Substitutions in a minibinder against a Bacteroidales deaminase-reductase domain protein

The surface covered by the binder was a patch of helices and neighbouring loops on a bacterial bifunctional deaminase-reductase C-terminal domain-containing protein from Bacteroidales. The binder, a 94-residue miniprotein, met it through its second and third helices. All structures and the effects of every substitution were computed, not measured.

Target sequence: MAKVQMLALQSIDGYMIDNRPELSAVLSDEIAKLRTAATHLLNKDVSLTMLGDWADNEAANITYLIEADNQTAATTDGMFRMGLIDEIVLYTIPVILGRGKRLYQSPLPEISWKCTSTRICTDGTVQAVFRRSN

Starting binder sequence: SILTQNEAKQIIKDFLDKVNSQYSKSMQEKLALKFEAAQEDMDKQIELFAKKYGTPGDNPVLSKENSEELLKMIEELMKAFLRGLEKYIKEHLN

Predicted complex (target, then binder):
């Protein structure tokens, strides 16, 4: 079955940061690599019911990517509630915002995630990759 | 026949209510988030279709041809939901 991947940017204190032109060239390059590696780029209008069915019936090398931002927040919330997200690629930008939106909005299921990779990008941003355990 | 957006949403609501009613109260609680998200998703898909192809206003009206296409979409959503639900229960709840 295919992998459903979420790309997310956050502050140290866990507030969502939208992808925008003011981000560093390092982050822009990171995001471009994930977009290029993905088989399908999802947007806010995708049917979550159909996505679940498509992912179940596609090959394991197929990747669906959704980028978490203000436009996709309701969609990613629904994807969490339906158990559709297999992997989170999380970039923690070294700033404290003190306020904002979280990456999730609804009460979410308590499920375990495994950190499969971490690294420090050249601009000081920390990337961590989490896969859903079950 | 000719559908409005609200009639199409009622078809989805009746389907999800019927499927949910086949489960015990305990199972309904375990599946609540999944049914809520499915209702929201299917309503959104109907709204997107009706906005694109229907008349202006709160409750777009579809042509006969587009009503038939919407019913096909609804049938595919129903089938996909049932397959996903059966898999979810087998893998996570039994």
């Amino acid at each position: 079955m295919a992998k459903v991947q979420m790309l997310a940017l956050q502050s140290i204190d866990g507030y969502m940061i939208d992808n925008r032109p003011e981000l560093s060239a390092v982050l822009s390059d990171e995001i471009a690599k994930l977009r290029t590696a993905a088989t399908h780029l999802l947007n806010k209008d995708v049917s979550l019911t159909m996505l679940g069915d498509w992912a179940d019936n596609e090959a394991a090398n197929i990747t669906y990517l959704i980028e978490a931002d203000n436009q996709t927040a309701a969609t990613t919330d629904g994807m969490f509630r339906m158990g559709l997200i297999d992997e989170i690629v999380l970039y923690t930008i070294p700033v404290i915002l003190g306020r904002g939106k979280r990456l999730y909005q609804s009460p979410l299921p308590e499920i375990s995630w495994k950190c499969t990779s971490t690294r420090i990008c050249t601009d000081g941003t920390v990337q961590a990759v989490f896969r859903r355990s079950n | 026949s000719i559908l409005t957006q609200n009639e199409a949403k009622q078809i989805i609501k009746d389907f999800l209510d019927k499927v949910n009613s086949q489960y015990s109260k305990s199972m309904q609680e375990k599946l609540a988030l999944k049914f809520e998200a499915a209702q929201e998703d299917m309503d959104k898909q109907i709204e997107l279709f009706a906005k694109k192809y229907g008349t202006p206003g709160d409750n777009p009206v579809l042509s006969k041809e587009n009503s038939e296409e919407l019913l096909k979409m609804i049938e595919e959503l129903m089938k996909a939901f049932l397959r996903g639900l059966e898999k979810y229960i087998k893998e996570h709840l039994n």

Each round made one substitution in the baseline, meaning the best design up to that point.

In round 1, variant Gln45Ser behaved as a severely compromised binder in the prediction. Gln45, on the binder's second helix, had hydrogen-bonded to the backbone of target Asp45 and rested against target Ser47. With serine, the binder could not be placed reliably, suggesting that the shorter side chain fell short of an important anchor.

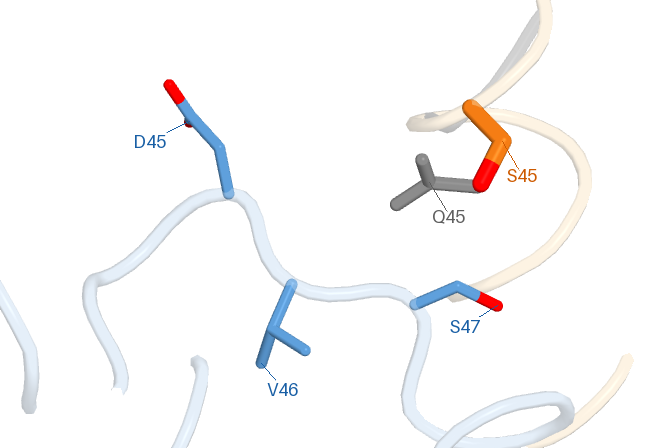
Gln45Ser, overlaid on the baseline pose, near target Asp45, Val46 and Ser47, with the old side chain in gray, the new one in orange and target residues in blue. Dashes in these pictures mark polar contacts in a single prediction; the description keeps to bonds found in a majority of the models.

Judged against the baseline, Leu33Phe in round 2 conferred essentially no change in predicted binding. Leu33, on the second helix, had lain against target Pro109. Phenylalanine found no lasting partner, and binder Ala37 lost touch with target Arg81. These contacts appeared dispensable, and leucine was retained.

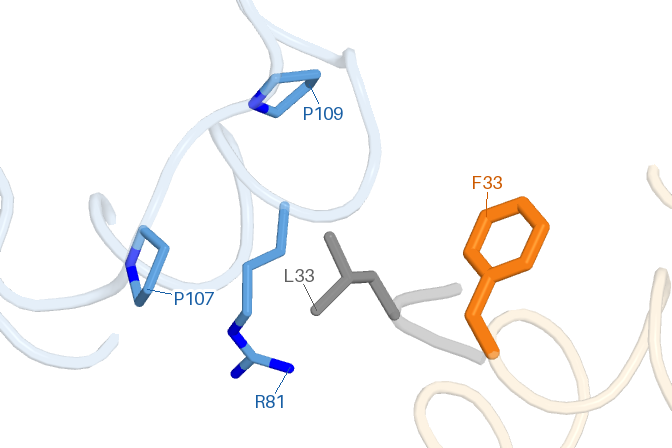
Leu33Phe near target Arg81, Pro107 and Pro109.

Round 3, Ala80Tyr, greatly weakened predicted affinity. Ala80, on the third helix, had nestled against target Thr49, Met50 and Asp53. Tyrosine kept Met50 and Asp53 but lost Thr49, probably because its ring was too bulky for a site that fitted a methyl group.

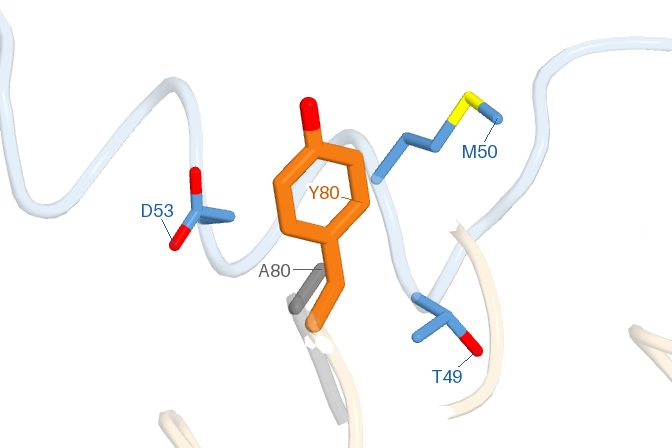
Ala80Tyr near target Thr49, Met50 and Asp53.

In round 4, variant Glu91Leu was modelled as an improved binder. Neither side chain at this position, near the end of the third helix, made a persistent contact with the target, although the adjacent binder His92 now packed against target Asn134. The benefit may have been indirect, with leucine steadying the end of the helix. Glu91Leu entered the baseline.

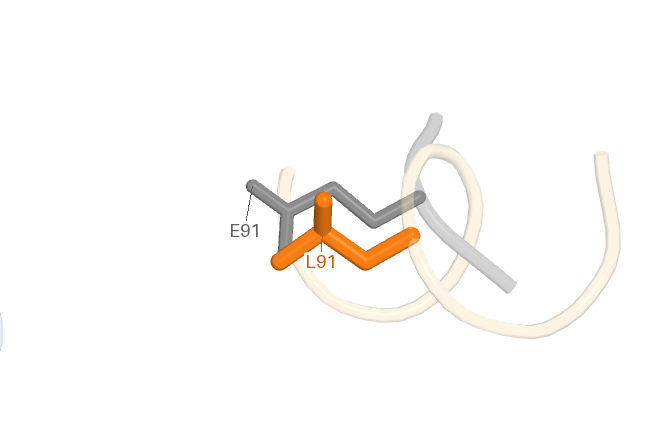
Glu91Leu, with no target residue close enough to be drawn.

Relative to this new baseline, Ala38Met in round 5 conferred sharply diminished predicted binding. Ala38, on the second helix, had only grazed target Thr49 and Met82, whereas methionine packed against both. Binder Lys44 gained a hydrogen bond to target Thr75, but binder Met42 lost its contact with Thr49. The longer side chain may have crowded the interface and shifted its neighbours.

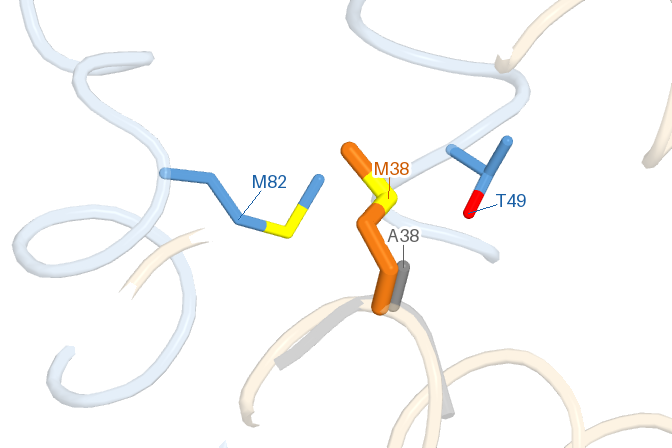
Ala38Met near target Thr49 and Met82.

Round 6, Ala80Ser, lowered predicted affinity by a wide margin. Serine still touched target Thr49 and Asp53 and added a hydrogen bond to Asp53, but it lost Met50. Binder Met42 also parted from target Thr49, and binder His92 from target Asn134. Since serine is barely larger than alanine, the site seemed sensitive to polarity as well as bulk.

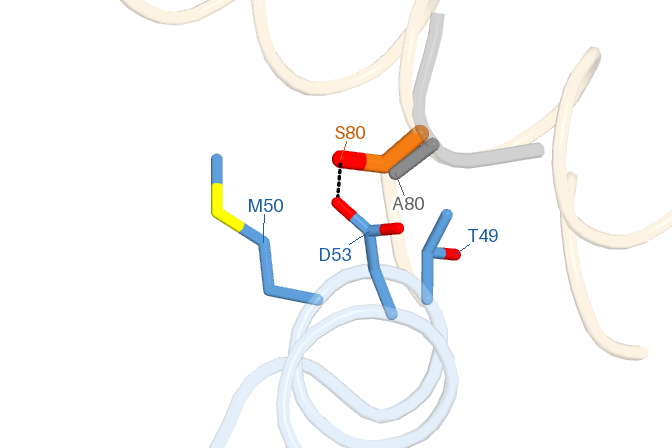
Ala80Ser near target Thr49, Met50 and Asp53.

In round 7, variant Asp41Gly was predicted to be a far poorer binder. Asp41, on the second helix, had hydrogen-bonded to target Ser47 and Thr49 and to the backbone of target Leu48 and Thr49, while packing against Ser47 and Leu48. A carboxylate is well suited to such a cluster of hydroxyl and amide donors. Glycine has no side chain to offer them, and no dependable binding pose emerged.

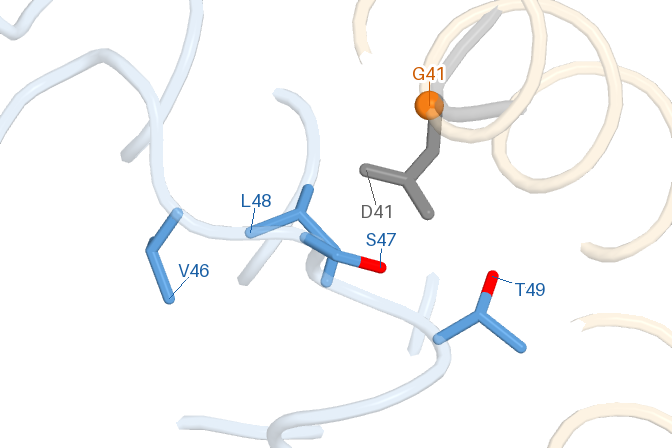
Asp41Gly, overlaid on the baseline pose, near target Val46, Ser47, Leu48 and Thr49.

Compared with the baseline, Ala80Gln in round 8 conferred much weaker computed binding. Glutamine touched target Met50 and hydrogen-bonded to target Asp53, but lost Thr49. Binder Leu77 picked up Thr49, while binder Glu76 came close to the like-charged Asp53 and binder His92 left target Asn134. As with serine, a new hydrogen bond apparently could not replace the close, nonpolar fit of alanine.

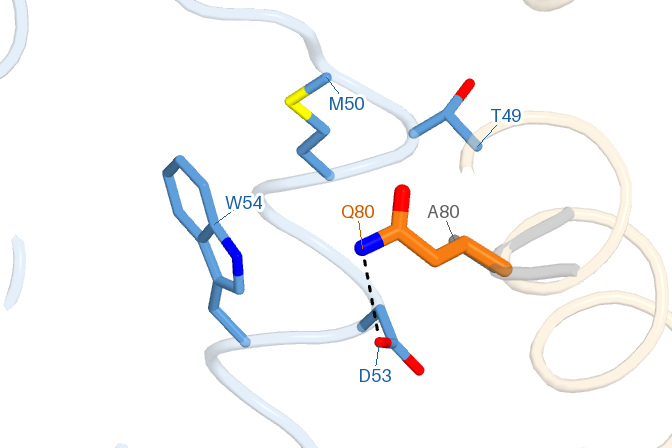
Ala80Gln near target Thr49, Met50, Asp53 and Trp54.

Round 9, Phe81Lys, strongly reduced predicted affinity. Both side chains at this third-helix position only brushed target Thr49, so direct contact did not explain the result. Farther away, binder Leu33 lost target Arg81 and binder His92 lost target Asn134. The phenyl ring may have supported the binder's own helical packing, a role for which a charged lysine is poorly suited.

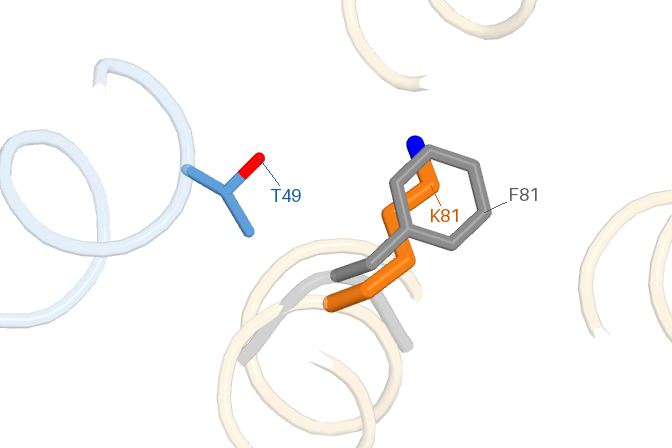
Phe81Lys near target Thr49.

In round 10, variant Asp41Asn behaved as a badly compromised binder in the model. The hydrogen-bond network with target Ser47, Leu48 and Thr49 gave way to an uncertain placement of the whole binder. Asparagine is nearly the same size as aspartate, but it is neutral and replaces an acceptor oxygen with a donor group. Together with the glycine result, this pointed to a need for the carboxylate itself.

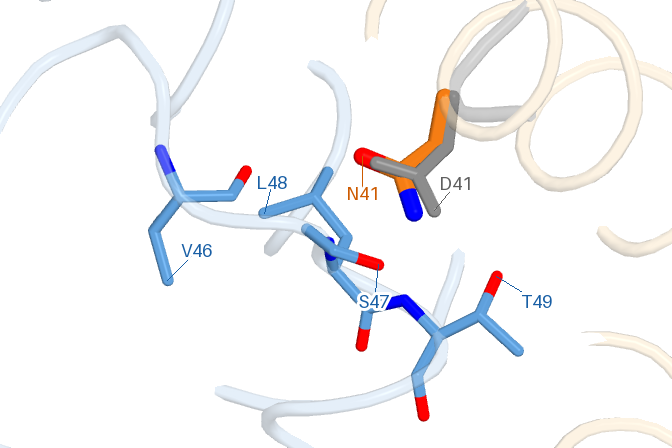
Asp41Asn, overlaid on the baseline pose, near target Val46, Ser47, Leu48 and Thr49.

Set against the baseline, Leu33Arg in round 11 conferred greatly diminished predicted binding. Leucine by then packed against target Arg81 and Pro109, and arginine did the same, although binder Met42 lost target Thr49. Because neutral phenylalanine had been tolerated, a positive charge beside Arg81 was a plausible cause.

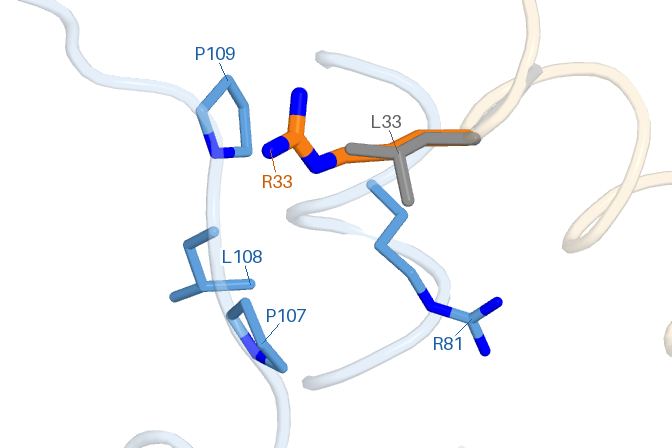
Leu33Arg near target Arg81, Pro107, Leu108 and Pro109.

Round 12, His92Phe, improved predicted affinity. His92, at the end of the third helix, had touched target Asn134 and hydrogen-bonded to its backbone. Phenylalanine instead settled against target Gly83, Ile111 and Arg132, where a nonpolar ring probably buried more surface. Binder Lys44 also gained a salt bridge with target Asp45, and binder Leu77 and Tyr88 gained packing with target Thr49 and Met82, respectively. His92Phe joined Glu91Leu in the baseline.

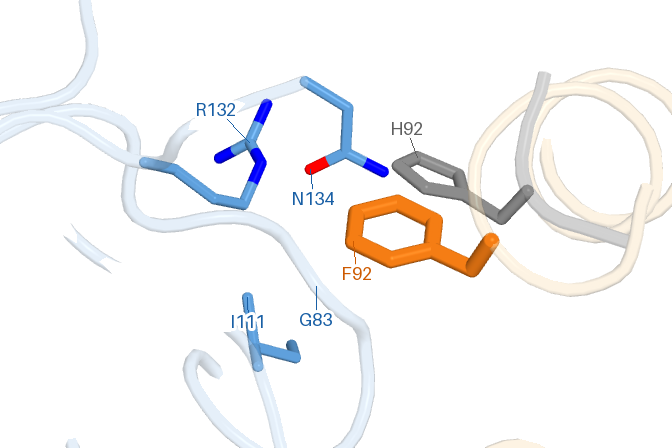
His92Phe near target Gly83, Ile111, Arg132 and Asn134.

In round 13, variant Lys34Phe was computed to be a better binder. Lys34, on the second helix, had made only glancing contact with target Arg81 and Met82, whereas phenylalanine packed against Met82. Aromatic rings pair well with methionine, and removing a positive charge near Arg81 may also have helped. The gain came even though binder Met42 lost target Thr49 and binder Lys87 lost target Met1. Lys34Phe was carried forward.

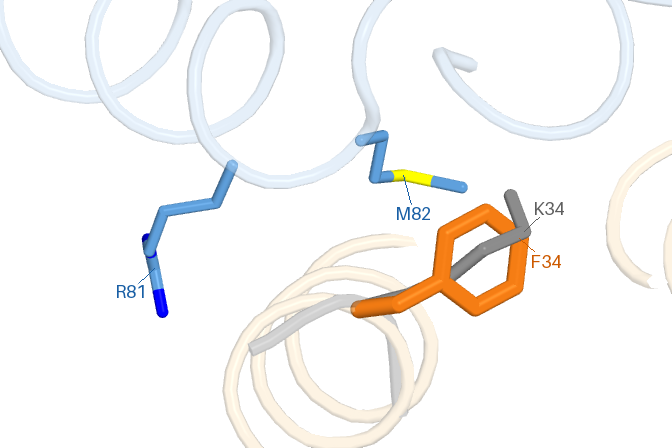
Lys34Phe near target Arg81 and Met82.

Judged against the updated baseline, Ala38Leu in round 14 conferred diminished predicted binding. Like alanine, leucine only skimmed target Thr49 and Met82, so the contacts offered no clear cause. Taken with the methionine result, it suggested that the position had little room for a larger side chain.

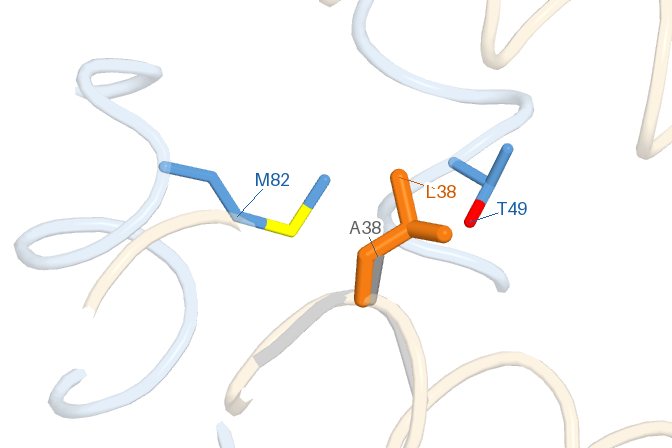
Ala38Leu near target Thr49 and Met82.

Round 15, Met27Lys, left predicted affinity about where it was. Neither residue at this second-helix position engaged the target consistently, which probably explained why the added charge was tolerated. Methionine was retained.

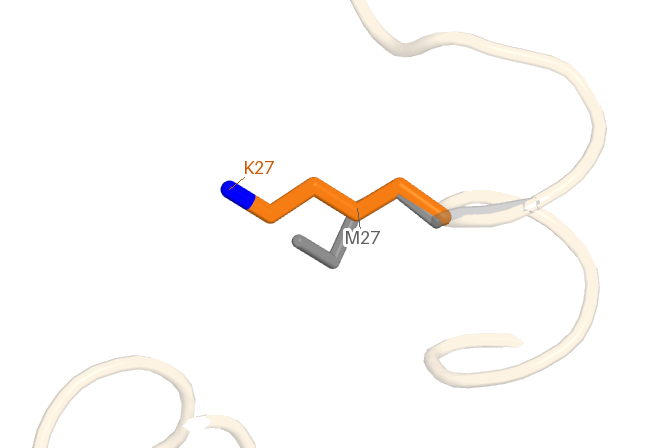
Met27Lys, with no target residue close enough to be drawn.

In round 16, variant Tyr88Phe was modelled as a binder roughly equivalent to the baseline. Both rings packed from the third helix against target Met82, implying that the hydroxyl contributed little. Binder Lys44 approached the like-charged target Lys44, and binder Leu33 lost target Pro109, with no evident net cost. Tyrosine was retained.

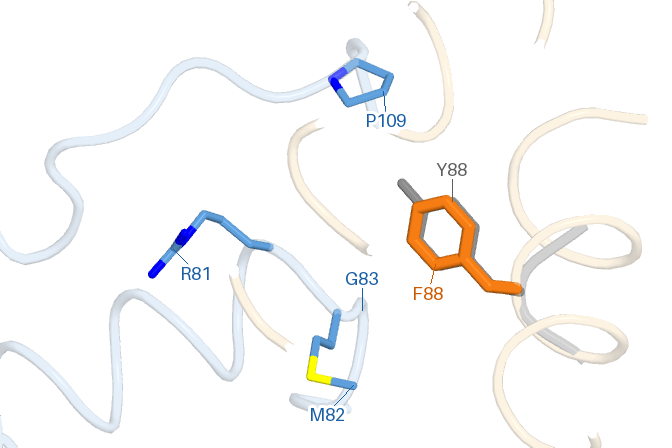
Tyr88Phe near target Arg81, Met82, Gly83 and Pro109.

The best design was the round 13 variant, which carried Lys34Phe, Glu91Leu and His92Phe. It was predicted to bind far better than the starting design, and its interface was modelled with confidence.

Final binder sequence: SILTQNEAKQIIKDFLDKVNSQYSKSMQEKLALFFEAAQEDMDKQIELFAKKYGTPGDNPVLSKENSEELLKMIEELMKAFLRGLEKYIKLFLN

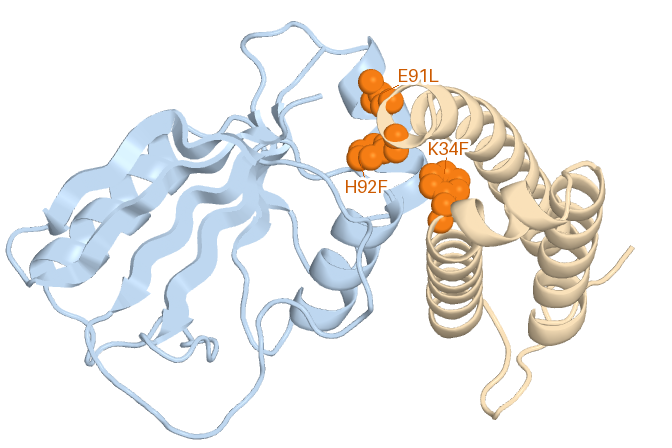
The final complex, with the target in pale blue, the binder in pale orange and the side chains that differ from the start as orange spheres.

Overall, the predictions favored a precise polar anchor on the target stretch from Asp45 to Thr49, supplied by a carboxylate at binder position 41 and a glutamine at position 45. They favored alanine at binder positions 38 and 80, on either side of target Thr49, and aromatic rings at positions 34 and 88 against target Met82 and at position 92 against target Gly83, Ile111 and Arg132. Binder Phe81 and Leu91 were preferred for reasons that seemed indirect. Salt bridges from binder Glu36 and Glu40 to target Arg81, Lys44 to target Asp45, Arg83 to target Asp53 and Lys87 to target Asp56 completed the modelled interface, although these binder residues were not varied. The predictions disfavored removing or neutralizing binder Asp41, shortening Gln45, enlarging Ala38, adding bulk or polarity at Ala80, and placing a positive charge at binder position 33 or 81.